Substitutions in a nanobody directed at a VRR-NUC domain-containing protein

The target is the VRR-NUC domain-containing protein from Paracoccus homiensis.

Target sequence: MWRGRAGRRGRSPSGTKRRADLEGPIQRAVVDRLRFELPGAIVHHSPNEVPLDGEDVRAAIAKAKRNGMVPGFPDVVVVLACRPVTLFFEVKAEGGRETKAQRKLREAATSAGHLWAVVRSQTEAVACLDAWGIDRRGVTRT

Starting nanobody, numbered sequentially along the chain, as is the target: EVQLVESGGGLVQAGGSLRLSCVASGIDIRTSTMAWYRQPPGNERDWVATIGGDRTLYADSVKGRFTVSRDNAKNTLYLQMNSLEPEDTATYYCWDLDDSIWGQGTLVTVSS

Modelled complex:
């Protein structure tokens, strides 16, 4: 069940682990909202985390890449029912930025005609749909 | 670092015109998808217009009255607003969709 309580802002010495904790609820809200707005679309969360327990970090990443993991792949992928375009959403907490790997993928995806955005809330994801002219529940764009 | 700064807002009478500017730094607007949004008093932000690549798109409520354009040499996005109505009263924001960066907004008040 989705909780409606506002998230707490935390300061963390490393930031990476704490930001991933903050991004999970945002990502779930984004997925839920996109499924509501786009009832015929496939909305998929890409599990990008590499399990690190009991393994060297470099070895774990190398194994994931050998199995087909693409560094920087976006958190949410949307396949539209009626258009031959894929939407990619990278979910970031406040202050989060795209990595170099993410930027390379964004350039490749957008050059191929797909749509990519960084979003910090489910409301921003809906804003992207509108700005891209994508029809959504009760709203038709031309 | 990406920054967007809107300007050009103010008080204008119904039927009047106003041009808003959004100066970008840290990105090249030629390769970015940029949009204008507005937030009427007490309401959520509404999409106004998008420019990206070769495409421009407009919300139905502003189509024919507003024009989005850009000056690549000045790295500046413009919104030309004509035939303004009191319903156009809002804080106007530019947004870089690629980086999820918003400007601070510029207030437009249209008096009857």
């Amino acid at each position: 069940m989705w909780r409606g309580r506002a998230g707490r802002r935390g300061r963390s010495p490393s930031g990476t682990k704490r930001r991933a904790d903050l991004e999970g609820p945002i990502q779930r809200a984004v997925v839920d909202r996109l499924r509501f707005e786009l009832p015929g679309a496939i909305v998929h969360h890409s599990p990008n985390e590499v399990p690190l327990d009991g393994e060297d970090v470099r070895a774990a990443i190398a194994k994931a890449k050998r199995n087909g993991m693409v560094p920087g792949f976006p958190d949410v992928v949307v396949v539209l029912a009626c258009r031959p375009v894929t939407l990619f959403f990278e979910v970031k907490a406040e202050g989060g930025r795209e990595t170099k790997a993410q930027r390379k993928l964004r350039e490749a995806a957008t050059s191929a005609g797909h749509l990519w955005a960084v979003v910090r809330s489910q409301t921003e994801a809906v804003a992207c749909l509108d700005a891209w002219g994508i029809d959504r529940r009760g709203v038709t764009r031309t | 670092e990406v920054q967007l700064v809107e300007s050009g807002g103010g008080l204008v009478q119904a039927g009047g015109s106003l041009r808003l500017s959004c100066v970008a730094s840290g990105i090249d607007i030629r390769t970015s998808t940029m949009a204008w949004y507005r937030q009427p008093p007490g309401n959520e932000r509404d999409w106004v217009a998008t420019i990206g690549g070769d495409r421009t798109l407009y919300a139905d409520s502003v189509k024919g009255r507003f024009t989005v354009s850009r000056d690549n040499a000045k790295n500046t996005l413009y919104l030309q607003m004509n035939s303004l109505e009191p319903e156009d009263t809002a804080t106007y924001y530019c947004w870089d969709l690629d980086d999820s960066i918003w400007g601070q907004g510029t207030l437009v008040t249209v008096s009857s």

All structures, and every judgement that binding rises, falls or holds, are computed rather than measured.

1. T50S in CDR2 and L97D in CDR3 are applied to the starting design, the initial template; predicted binding deteriorates sharply. In the template, Thr50 rests against target Ala131 and hydrogen-bonds to its backbone, while Leu97 lies against target Cys128, Ala131 and Trp132. The variant cannot be placed reliably on the target. A carboxylate in this nonpolar patch is plausibly costly, although removing the threonine methyl may also matter. Neither substitution is kept.

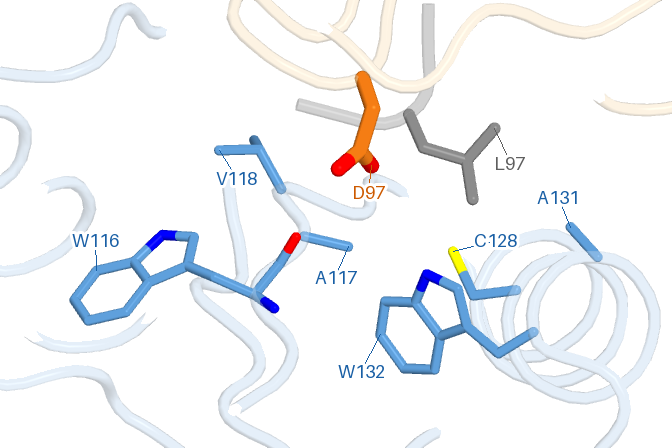
L97D is shown near target Cys128, Ala131 and Trp132, with the old side chain gray, the new one orange and target residues blue. Throughout, dashed lines are the polar contacts of just the one model drawn; the text follows the consensus of the predictions, so the two can differ.

2. With R55M in CDR2 and I101Q in CDR3, predicted affinity rises above the template's. Binder Arg55 sits close to the like-charged target Arg83, whereas Met55 settles against target Leu115 and Trp132. Binder Ile101 has no steady contact, and Gln101 only grazes target Arg120. Exchanging repulsion for nonpolar contact is the likelier source of the gain, though the substitutions are not tested apart. Elsewhere, binder Leu97 loses contact with target Ala131, and binder Ser100 loses its hydrogen bond to the target's Val118 backbone. This variant becomes the template.

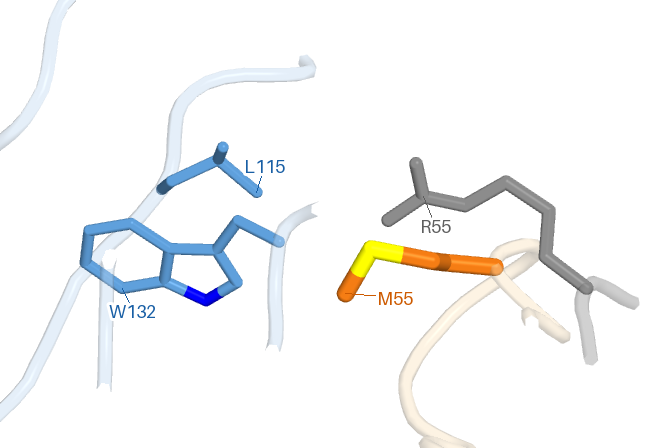
R55M is shown with target Leu115 and Trp132.

3. Benchmarked against the template, the variant with T33V in CDR1 and W95Y in CDR3 ranks far lower for predicted binding. Binder Thr33 only brushes target Trp132, while binder Trp95 spreads across Glu124, Ala127 and Cys128 on a target helix. No dependable complex emerges, so the contacts cannot show whether the smaller ring, the lost threonine hydroxyl or their combination is responsible. The template stands.

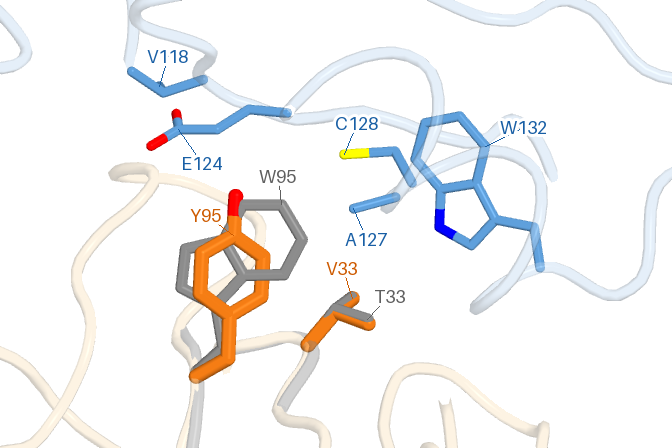
W95Y and T33V are overlaid on the earlier design's pose, near target Glu124, Ala127, Cys128 and Trp132.

4. W95D and S100I both alter CDR3; relative to the template, modelled binding deteriorates greatly. The variant, whose binding position is uncertain, lacks both the Trp95 ring and Ser100, which touches target Val118 and Arg120 and hydrogen-bonds to target Glu124. Aspartate would bring a negative charge near that same glutamate, and isoleucine adds bulk with no side-chain hydrogen bonding. Either could explain the loss, and both are discarded.

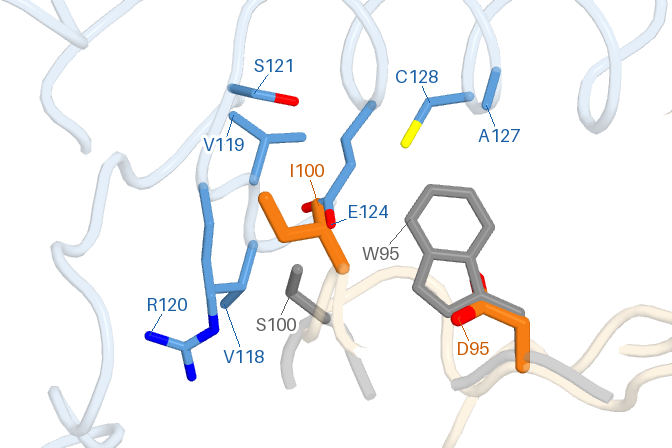
S100I and W95D are overlaid on the earlier design's pose, near target Val118, Arg120, Glu124 and Cys128.

5. With L97P and S100K in CDR3, expected affinity sinks far below the template's. Binder Leu97 makes a backbone-to-backbone hydrogen bond with target Val118 and nestles against target Cys128 and Trp132. Proline has no amide hydrogen and restricts the backbone, which may disrupt this arrangement. Lysine in place of Ser100 would also put a positive charge near target Arg120. No reliable bound structure is available to distinguish these explanations, and the template is retained.

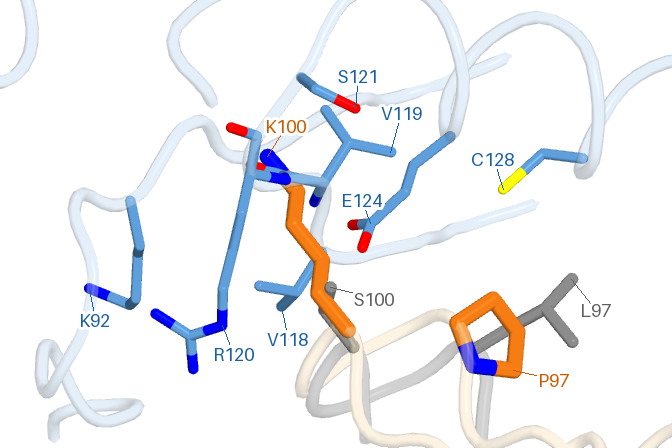
L97P and S100K are overlaid on the earlier design's pose, near target Val118, Arg120, Glu124 and Cys128.

6. Against the template, the variant with T33I in CDR1 and L97Y in CDR3 ranks much lower for computed binding. Both original residues meet target Trp132, Thr33 only lightly, and both replacements are larger. Crowding around that tryptophan is a reasonable inference, but the variant has no trustworthy placement to confirm it. Neither substitution is carried forward.

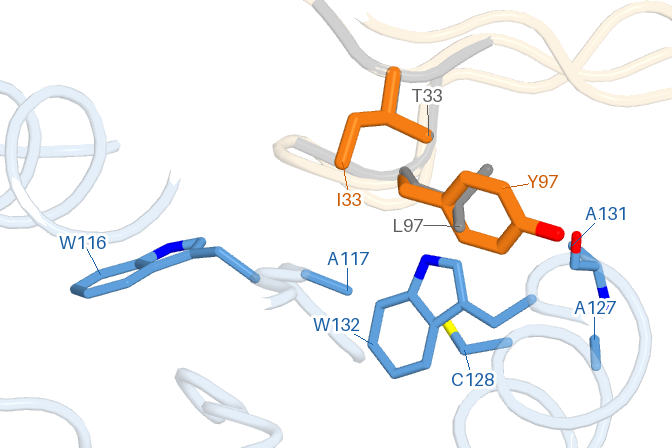
L97Y and T33I are overlaid on the earlier design's pose, near target Trp116, Cys128, Ala131 and Trp132.

7. D98Y and S100G both alter CDR3; relative to the template, predicted binding improves greatly. Binder Asp98 forms a salt bridge with target Arg106. Tyr98 gives up the charge pairing but still lies against that arginine and also reaches target Thr110 and Trp116. Gly100 exchanges the serine's contacts, including its hydrogen bond to target Glu124, for a backbone hydrogen bond to target Arg120. The ring probably covers more surface, and glycine may let the loop fit more comfortably, but their contributions cannot be separated. This variant becomes the template.

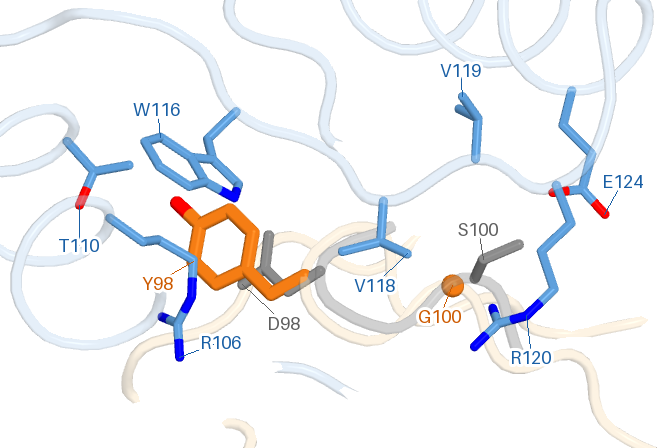
D98Y and S100G are shown with target Arg106, Thr110, Trp116, Arg120 and Glu124.

8. With L97G and G100S in CDR3, predicted affinity falls far below the template's. Glycine removes the leucine side chain that covers target Cys128 and Trp132, and serine replaces the residue whose backbone bonds to target Arg120. The resulting complex is too uncertain to interpret. Because earlier templates accommodate Ser100, loss of Leu97 is the stronger suspect, although the reversion may contribute. The template is unchanged.

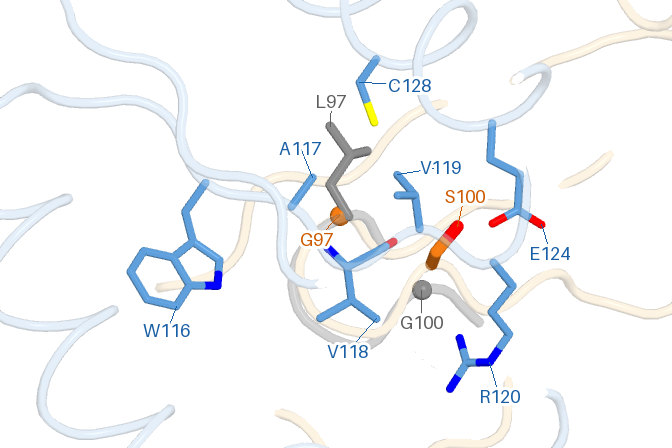
L97G and G100S are overlaid on the earlier design's pose, near target Val118, Arg120, Glu124 and Cys128.

9. Compared with the template, the variant with D99Y and Q101E in CDR3 ranks about equally for modelled binding. Binder Tyr99 preserves the backbone hydrogen bond that Asp99 makes to target Arg120 and adds a hydrogen bond to target Arg106. Binder Glu101 turns a glancing contact with target Arg120 into a salt bridge. These additions bring no clear advantage, perhaps because polar contacts must compete with water. The substitutions are not adopted.

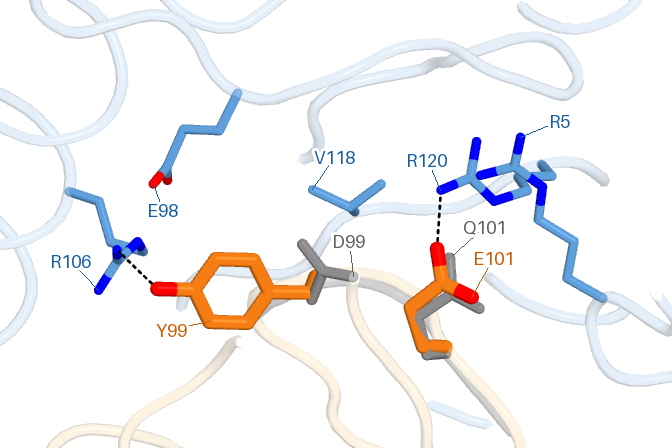
D99Y and Q101E are shown with target Glu98, Arg106, Val118 and Arg120.

10. T50N in CDR2 accompanies Q101N in CDR3; relative to the template, computed binding deteriorates steeply. Binder Thr50 both touches target Ala131 and hydrogen-bonds to its backbone, whereas binder Gln101 hardly reaches target Arg120. The variant yields no credible bound arrangement. Position 50 seems the more sensitive site, since asparagine, like serine in variant 1, lacks threonine's branched methyl and hydroxyl, but neither variant isolates it. The template stays.

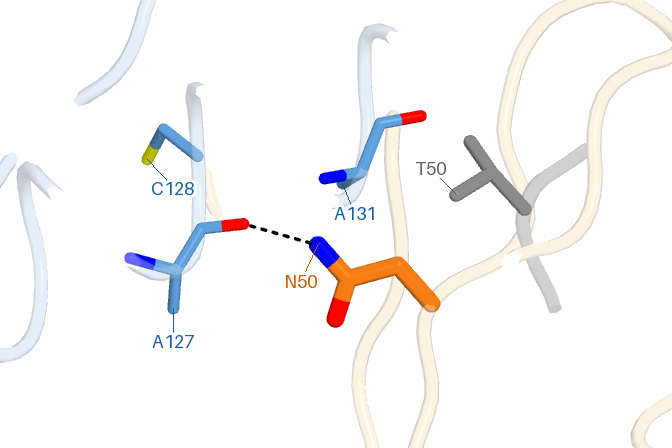
T50N is shown with target Ala127, Cys128 and Ala131.

11. With W95Y and D99Y in CDR3, expected affinity stays roughly level with the template's. Binder Tyr95 trades the tryptophan's contacts with target Glu124, Ala127 and Cys128 for a hydrogen bond to the target's Val118 backbone, which may compensate. Binder Tyr99 maintains the backbone bond to target Arg120. Tyrosine is thus tolerated at position 95 here, suggesting that the loss in variant 3 involves T33V or the different CDR3 sequence. Neither substitution is retained.

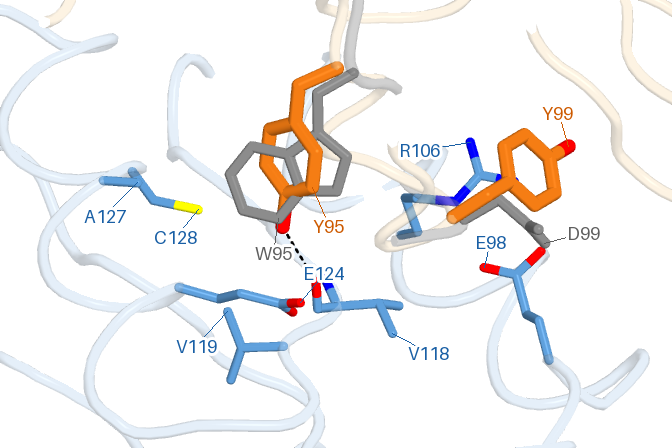
W95Y and D99Y are shown with target Arg106, Val118, Glu124, Ala127 and Cys128.

12. Benchmarked against the template, the variant with I29V and M34L in CDR1 ranks about the same for predicted binding. Neither position has a steady target contact before or after substitution. Both changes preserve hydrophobic character and presumably leave the binding surface undisturbed. The template remains in place.

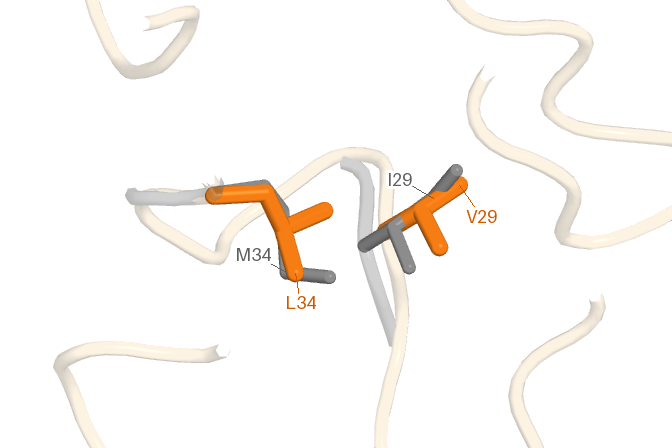
I29V and M34L are shown, with no target residue close enough to be drawn.

13. L97Y and Y98R alter neighboring CDR3 positions; relative to the template, modelled binding deteriorates severely. The variant cannot be positioned with confidence. As in variant 6, tyrosine may be too bulky where binder Leu97 meets target Cys128 and Trp132. Arginine also removes the ring lying against target Arg106, Thr110 and Trp116, and could repel the first of these. Both substitutions are dropped.

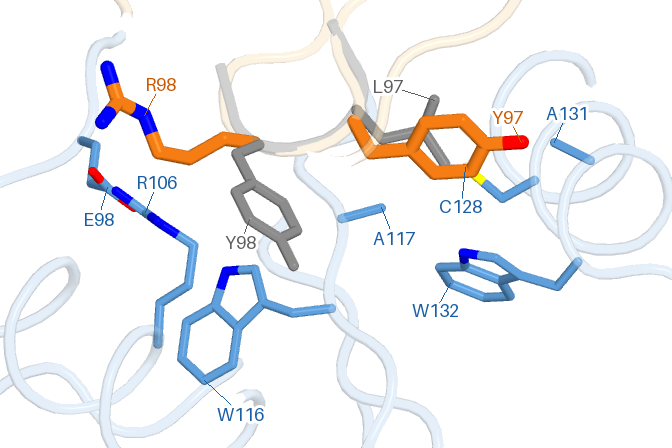
L97Y and Y98R are overlaid on the earlier design's pose, near target Arg106, Trp116, Cys128 and Trp132.

14. With A35Y in CDR1 and W95Y in CDR3, computed affinity sinks far below the template's. Binder Ala35 makes slight contact with target Ala131, on the helix that binder Trp95 also touches, and the variant has no well-defined binding position. Since variant 11 tolerates W95Y, albeit alongside D99Y, the likelier cause is a large ring at position 35, where there may be little room. The template is kept.

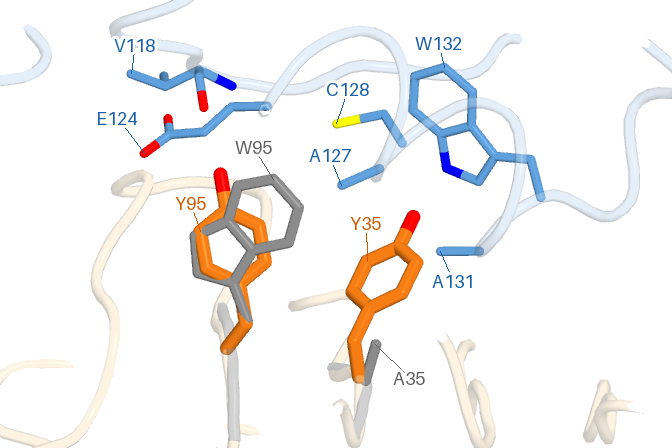
W95Y and A35Y are overlaid on the earlier design's pose, near target Glu124, Cys128, Ala131 and Trp132.

15. Set against the template, the variant with A59L in CDR2 and W95D in CDR3 ranks far lower for predicted binding. Binder Ala59 has no lasting target contact, whereas binder Trp95 covers target Glu124, Ala127 and Cys128. As in variant 4, no reliable complex is obtained with Asp95. This suggests that a small acid is a poor replacement for an aromatic ring beside the target glutamate, though A59L is not excluded. Neither substitution is kept.

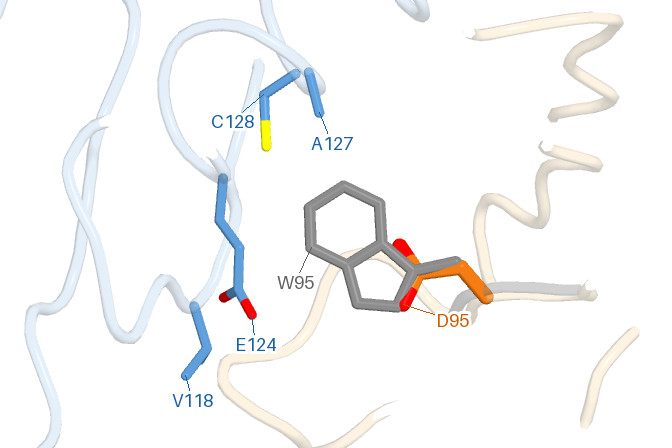
W95D is overlaid on the earlier design's pose, near target Val118, Glu124, Ala127 and Cys128.

16. A59Q in CDR2 accompanies D99L in CDR3; relative to the template, predicted binding is essentially unchanged. Binder position 59 still makes no steady contact, and Leu99 preserves the backbone hydrogen bond from Asp99 to target Arg120. An interaction made through the main chain would explain why aspartate, tyrosine and leucine are all accommodated here. The template is not replaced.

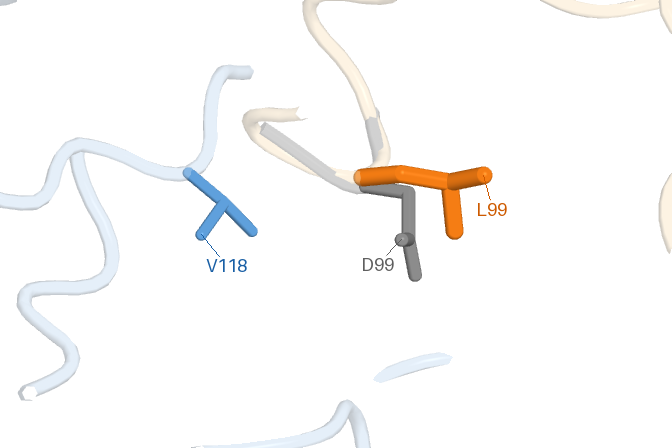
D99L is shown with target Val118.

The best design overall is variant 7, which carries R55M, D98Y, S100G and I101Q. It is predicted to bind far better than the starting nanobody, and its interface is modelled with confidence.

Final sequence: EVQLVESGGGLVQAGGSLRLSCVASGIDIRTSTMAWYRQPPGNERDWVATIGGDMTLYADSVKGRFTVSRDNAKNTLYLQMNSLEPEDTATYYCWDLYDGQWGQGTLVTVSS

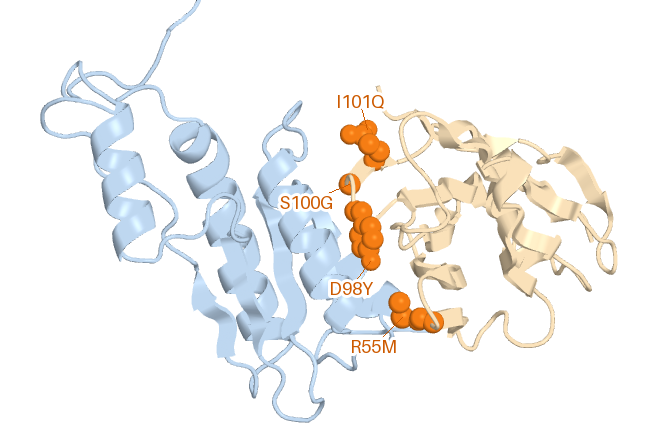
The final complex is shown with the target pale blue, the binder pale orange and side chains that differ from the start as orange spheres.

The predictions favor a binder that covers the target helix from Glu124 to Trp132 with largely nonpolar side chains while its CDR3 backbone hydrogen-bonds to target Val118 and Arg120. On the binder, this means an aromatic residue at 95, leucine at 97 and threonine at 50. The predicted gains come with methionine at 55 against target Trp132, introduced alongside Gln101, and with tyrosine at 98 against target Arg106, Thr110 and Trp116, introduced alongside Gly100. Binder framework residues Tyr37, Trp47 and Trp102 and CDR2 residue Leu57 also contact the helix, but no variant tests them.

Binder positions 29, 34, 59, 99 and 101 accept at least some substitutions without predicted benefit. The predictions disfavor aspartate at 95, every tested replacement of Leu97, Thr50 or Thr33, a bulky ring at 35, and positive charge at 55, 98 or 100, each near a target arginine. Because all substitutions come in pairs, these single-position preferences remain inferences.